# Substitutions in a minibinder against a HIT domain-containing protein

The site on this HIT domain-containing protein posed a mixed chemical problem. Hydrophobic side chains from a helix, strands and loops lay among charged residues and exposed backbone groups, so a binder had to cover greasy surface without leaving polar atoms buried and unpaired.

Target sequence: MTATDCLFCKIAAGEIPATVVAQDDQFLAFRDINPQAPTHVLVIPREHVTSLNEAETADALGALLLFAKKIAGNEALAERGYRVVINTNADAGQTVFHLHAHILGGRVMRWPPG

Starting minibinder, 66 residues: SEARLEREIDAFVARVRREQGPGGGQEAIAEIRSKFEELRTTPMSAAEKAKLAKIIRALMQLFLIR

Predicted starting complex, target first:
Amino acid sequence: MTATDCLFCKIAAGEIPATVVAQDDQFLAFRDINPQAPTHVLVIPREHVTSLNEAETADALGALLLFAKKIAGNEALAERGYRVVINTNADAGQTVFHLHAHILGGRVMRWPPG
Amino acid sequence: SEARLEREIDAFVARVRREQGPGGGQEAIAEIRSKFEELRTTPMSAAEKAKLAKIIRALMQLFLIR
Repeated sequence: MTATDCLFCKIAAGEIPATVVAQDDQFLAFRDINPQAPTHVLVIPREHVTSLNEAETADALGALLLFAKKIAGNEALAERGYRVVINTNADAGQTVFHLHAHILGGRVMRWPPG
Repeated sequence: SEARLEREIDAFVARVRREQGPGGGQEAIAEIRSKFEELRTTPMSAAEKAKLAKIIRALMQLFLIR
């Protein structure tokens, strides 16, 4: 999927509206329109990276996770707990091929994960 | 066309109701239908209509992401 066809690239560019909860020059965080928990936020790099398999630097992945941590704190989830999920390819159910992390919280999260 | 987009929305709603029950996706469906009503009833250019139609389709796609 190219940047012109990528749904998340369009959101990052402002071409498609989303409920933005935080952003900086590297990342955008917005609410999932079909939330699976009382808090369900998606964190994306602005740069198009297809999946975790294509991510190449520890610094970029570390920054992604630290951005997710900040958002979980702002959502008052630091003490109660939250789950960060990155789905990679078909068996994980990835349907948008732009790297994204789900932040899920506000309820007890279940095990097994799927 | 507006008629084609309406059929796409109806199919989306039917799918959501089938998969999540009668109340599933209520807020998202309401937003999508409200934007479609705006497209149908608000005077706007063909370019503006095309942009709004694209947004409506994107919202349906966003609902299904994993």

All complexes described here were modeled, and every binding outcome was a prediction drawn from them, not a measurement.

At the start, the binder's third helix laid I55 against target P17, A58 against target I16, L62 against target L7 and I11, and F63 against target I33 and N34. Binder L59 and, from helix 2, A28 also met target I33. In the binder's terminal loop, I65 touched target F8 and V96, while R66 made backbone hydrogen bonds to target T95 and H100. Each mutant was compared with its parent, the best design up to that point.

## F63T

F63T, in helix 3, left predicted affinity about unchanged. Threonine lost the ring's contact with target I33 but kept the packing and backbone hydrogen bond with target N34, and binder I65 gained a contact with target H100. The ring appeared dispensable, though the parent retained it.

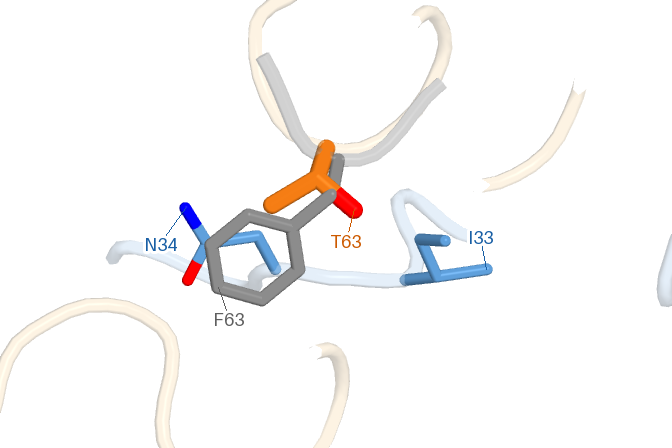
F63T is shown with the old side chain in gray, the new one in orange, and target I33 and N34 in blue. Here and below, any dashes link polar atoms that lie close in one sampled model; the description keeps to bonds found in a majority of the models.

## F63R

F63R ranked far lower than the parent. Where phenylalanine had rested on target I33 and N34, the arginine mutant could not be placed reliably. A long, charged side chain may have been a poor match for this partly hydrophobic spot.

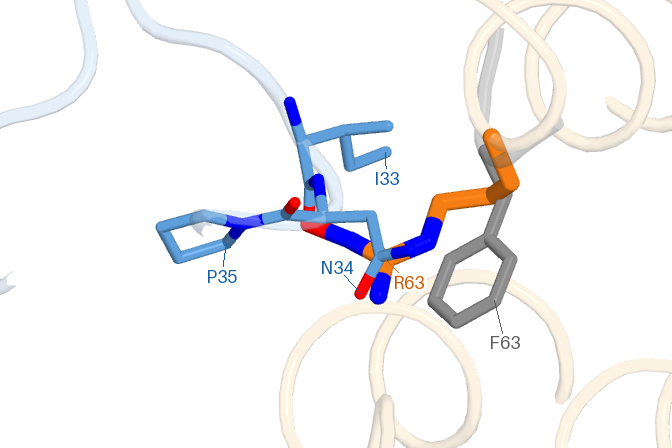
F63R is shown with target I33, N34 and P35.

## A28S

A28S, in helix 2, was computed to be roughly neutral. Serine only grazed target I33, which alanine had packed against. Binder R66 gained a hydrogen bond between its main chain and that of target T95, perhaps offsetting the contacts that binder I55 and I65 lost with target P17 and V96, respectively.

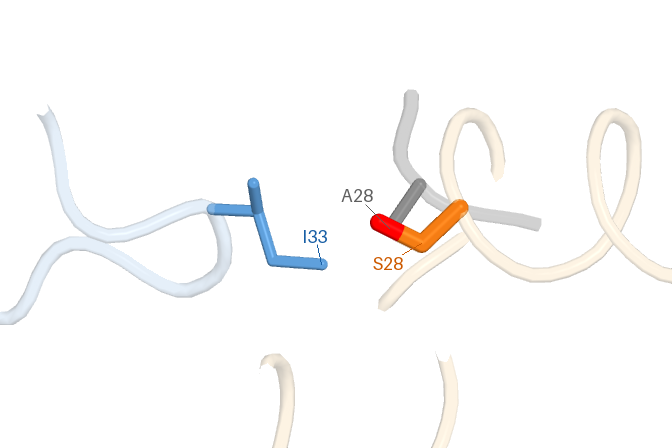
A28S is shown beside target I33.

## F63H

F63H ranked level with the parent. Histidine kept the contact with target I33 and the backbone hydrogen bond to target N34, as might suit another flat ring. Elsewhere, helix 3 lost contacts with target I11, I16 and P17, while binder Q61 reached target L7 and binder R66 added a main-chain bond with target T95.

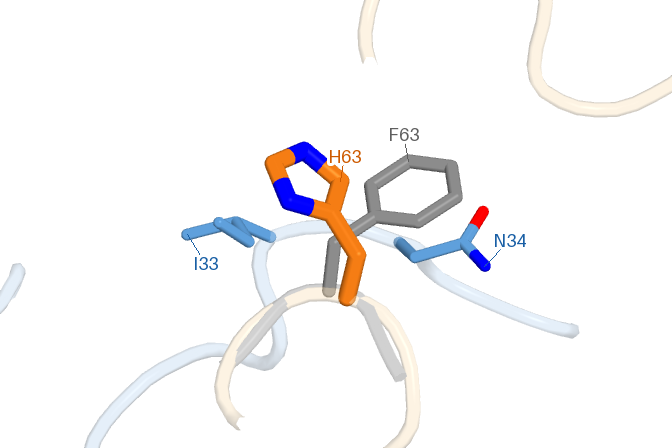
F63H is shown with target I33 and N34.

## K54E

K54E, in helix 3, was predicted to bind more tightly. Lysine had made no lasting contact, whereas glutamate formed a salt bridge with target K10 and leaned on target I16. Binder K51 also gained a hydrogen bond to the backbone of target E15. Reversing the charge near a target lysine probably accounted for much of the gain, and this mutant became the parent.

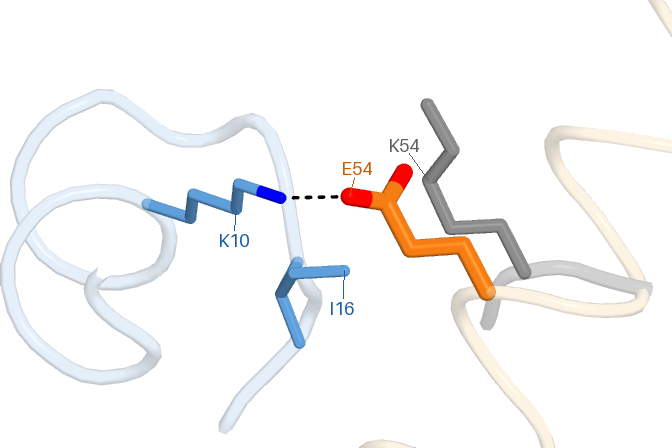
K54E is shown with target K10 and I16.

## A28T

Predicted affinity increased with A28T. In this parent, alanine no longer held a steady contact, and threonine just brushed target I33. Its extra methyl group may have offered something serine lacked, but the two were tried in different parents, and so faint a contact explained little. A28T was carried forward with K54E.

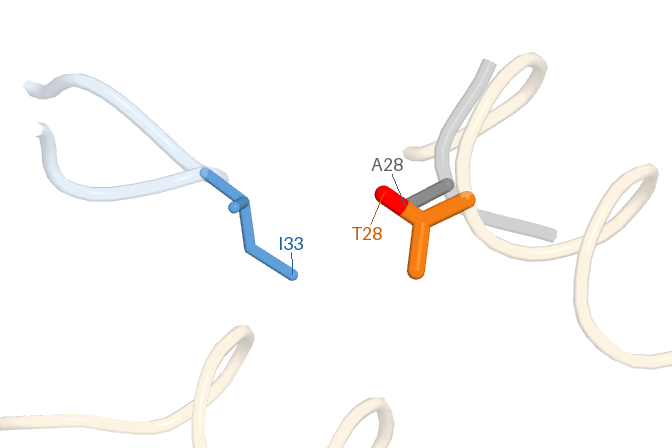
A28T is shown beside target I33.

## R66Q

R66Q, at the binder's C terminus, made no appreciable difference to predicted binding. Glutamine stayed against target T95, preserved the backbone hydrogen bonds to target T95 and H100, and added a bond between the two main chains at target T95. Arginine's positive charge therefore seemed unnecessary.

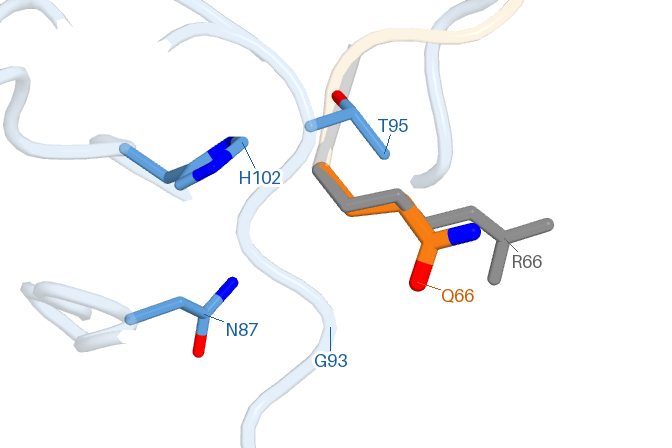
R66Q is shown with target N87, G93, T95 and H102.

## E54W

E54W was predicted to impair binding severely. Tryptophan lay against target K10 and I16 but could not replace the salt bridge. Binder K51 lost its bond to target E15, and binder A58 came away from target I16. Taken with the original lysine, this suggested that position 54 needed complementary charge more than bulk.

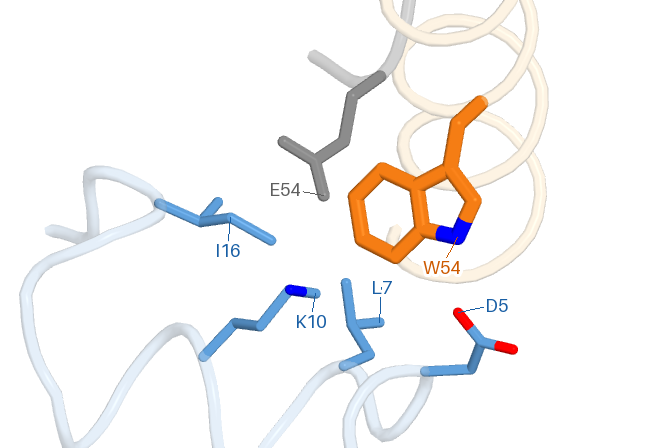
E54W is shown with target D5, L7, K10 and I16.

## Q61F

Q61F, in helix 3, was computed to be unfavorable. Glutamine had touched target L7; phenylalanine kept that contact and reached target V96, as did binder I65. However, binder L64 lost its backbone hydrogen bond to target T95, so the added hydrophobic contact may have come at the expense of the fit nearby.

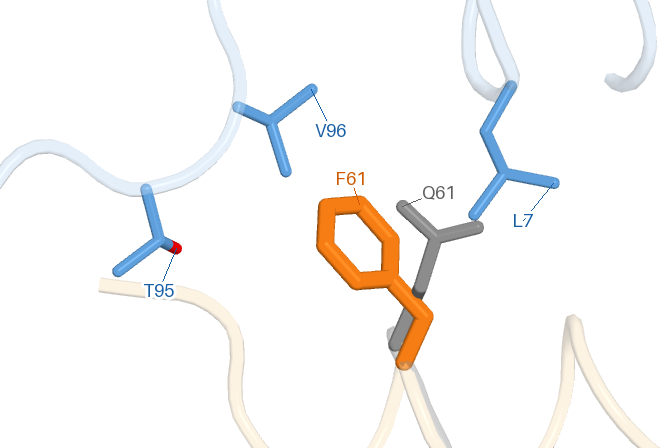
Q61F is shown with target L7, T95 and V96.

## R66Y

The R66Y mutant was predicted to bind more weakly. Tyrosine retained the packing on target T95 and the backbone bonds to target T95 and H100, and also touched target G93. These contacts did not explain the decline, although a rigid ring may have suited the terminus less than flexible arginine or glutamine.

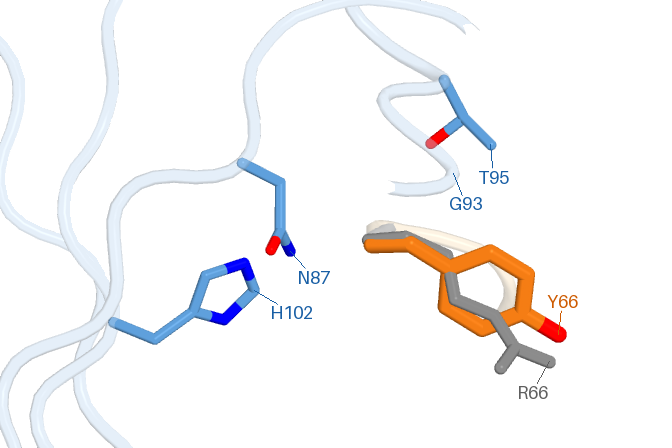
R66Y is shown with target N87, G93, T95 and H102.

## Q61E

With Q61E, the ranking hardly moved. Glutamate kept target L7 and added target V96, as phenylalanine had, but without costing the neighboring hydrogen bond. Reaching that valine was apparently not enough to help, and glutamine stayed.

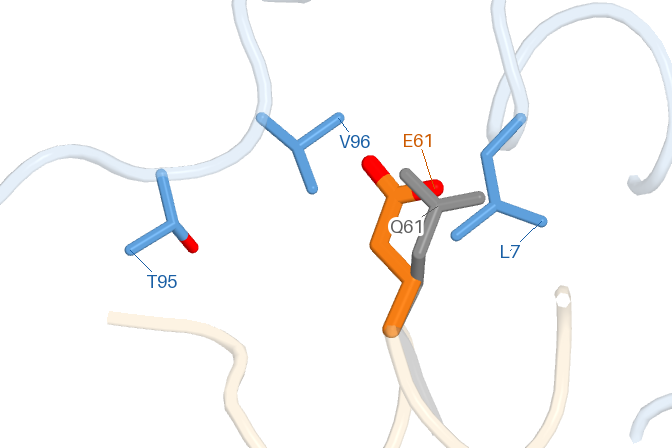
Q61E is shown with target L7, T95 and V96.

## L59K

L59K, in helix 3, was predicted to bind about as well as the parent. Leucine by now only skimmed target I33, and lysine did the same. The position was probably peripheral enough for a charged tip to remain in water.

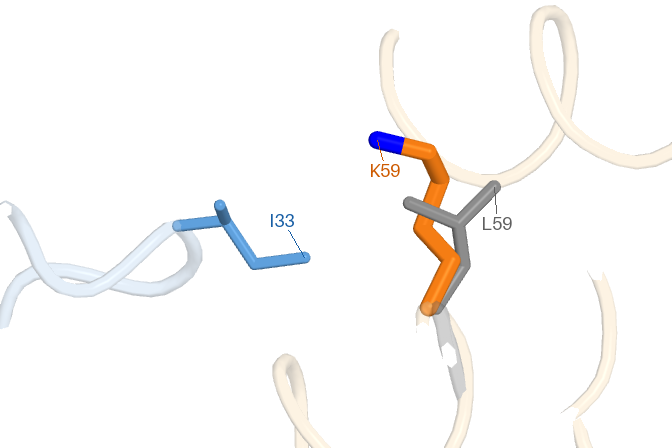
L59K is shown beside target I33.

## F63A

Predicted affinity decreased sharply with F63A. Alanine kept target I33 and the backbone bond to target N34 but no longer packed against the latter. New contacts from binder T28 and L59 to target I33 did not compensate. Histidine had lost the same packing without penalty in an earlier parent, so that loss alone was an inadequate explanation; a methyl group may simply have filled too little space.

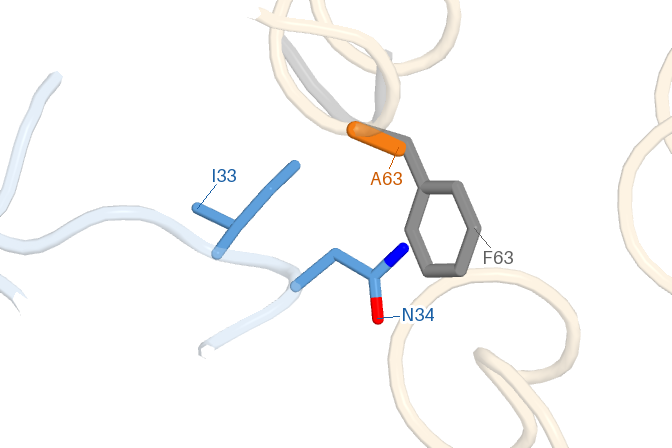
F63A is shown with target I33 and N34.

## L62N

L62N, in helix 3, ranked lower. Leucine had spanned target L7, I11 and I33, whereas asparagine reached only the last, and binder Q61 also lost target L7. A polar amide was presumably a poor partner for this aliphatic cluster.

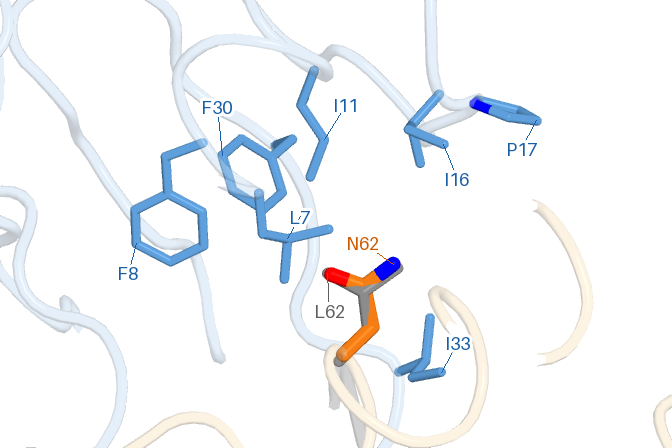
L62N is shown with target L7, F8, I11, I16, P17, F30 and I33.

## A58I

A58I, in helix 3, was predicted to impair binding. Isoleucine met target I16 as alanine had, but binder K51, E54 and Q61 lost their respective contacts with target E15, I16 and L7. The branched side chain may have propped the helix away from the surface.

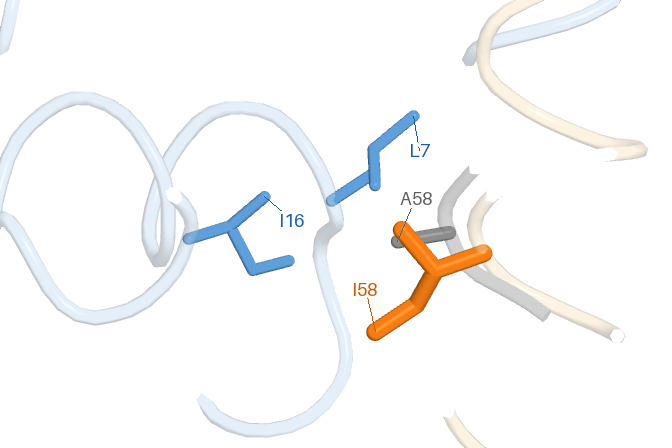
A58I is shown with target L7 and I16.

## L64F

L64F, at the end of helix 3, was computed to be favorable. Both residues made only a backbone hydrogen bond to target T95, but neighboring binder I65 gained a contact with target V96. The ring's effect was probably indirect, perhaps through the seating of the terminal loop. L64F joined A28T/K54E in the parent.

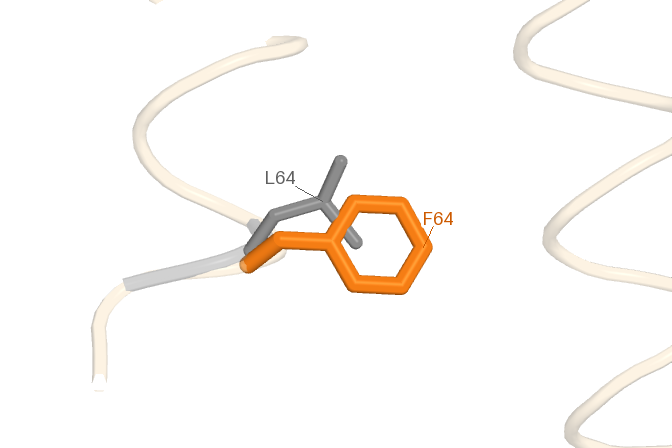
L64F is shown with no target residue near enough to be drawn.

## Q61W

Q61W ranked lower than this new parent. Tryptophan kept target L7 and added target V96, and no lost contact accounted for the result. Since glutamate had reached the same pair harmlessly while both aromatics fell behind, ring bulk seemed the likelier problem.

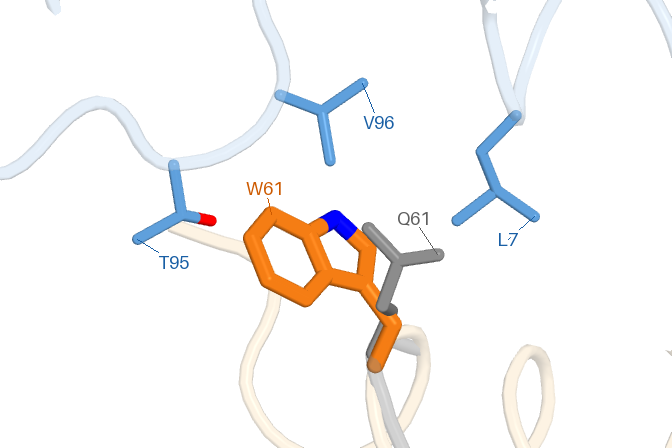
Q61W is shown with target L7, T95 and V96.

## A58Q

A58Q was predicted to bind far more weakly. Glutamine touched target L7 as well as I16, but binder K51, E54 and I55 lost their respective contacts with target E15, I16 and P17. As with isoleucine, a larger residue appeared to dislodge its neighbors, and placing an amide against hydrophobic surface may have added to the cost.

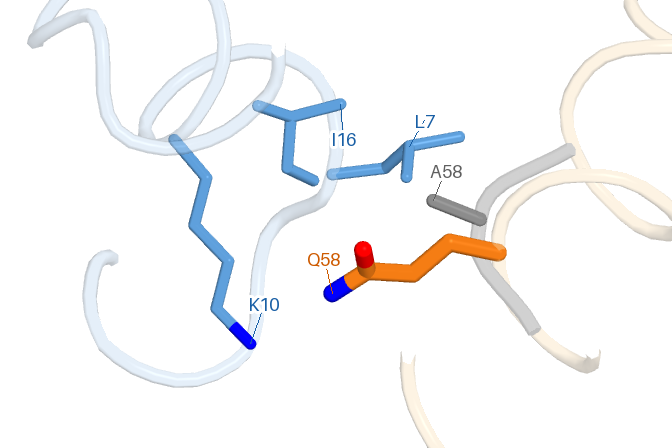
A58Q is shown with target L7, K10 and I16.

## A28T/K54E/L64F

The best design of the series was A28T/K54E/L64F, which ranked far higher than the start and had a confidently modeled interface.

Final sequence: SEARLEREIDAFVARVRREQGPGGGQETIAEIRSKFEELRTTPMSAAEKAKLAEIIRALMQLFFIR

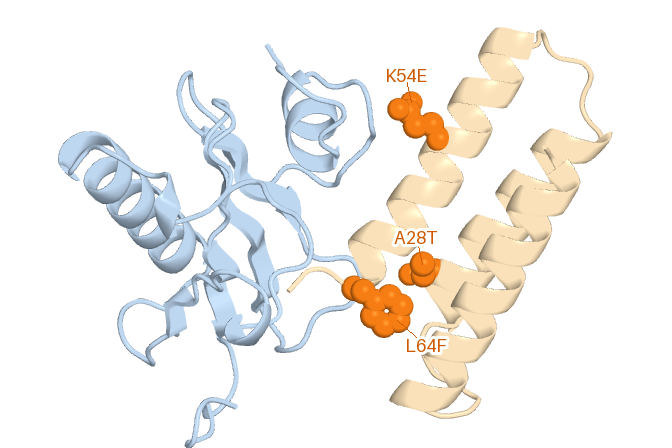
The whole final complex is shown with the target in pale blue, the binder in pale orange, and the A28T/K54E/L64F side chains as orange spheres.

Against this target, the predictions favored a closely seated third helix. On the binder, that meant glutamate at 54 opposite target K10, a small alanine at 58 against target I16, and leucine at 62 across target L7, I11 and I33. Binder I55 covered target P17, binder K51 bonded to the backbone of target E15, and binder I65 met target F8, L42 and V96. Position 63 accepted phenylalanine, histidine or threonine, while backbone hydrogen bonds at 64 and 66 tied down the C-terminal end. Threonine at 28 and phenylalanine at 64 were preferred despite little direct side-chain contact.

The predictions argued against giving up the acid at 54, enlarging 58, making 62 polar, putting alanine or arginine at 63, and placing aromatic rings at 61 or 66. They did not reward extra contact at one position when it cost the neighbors theirs.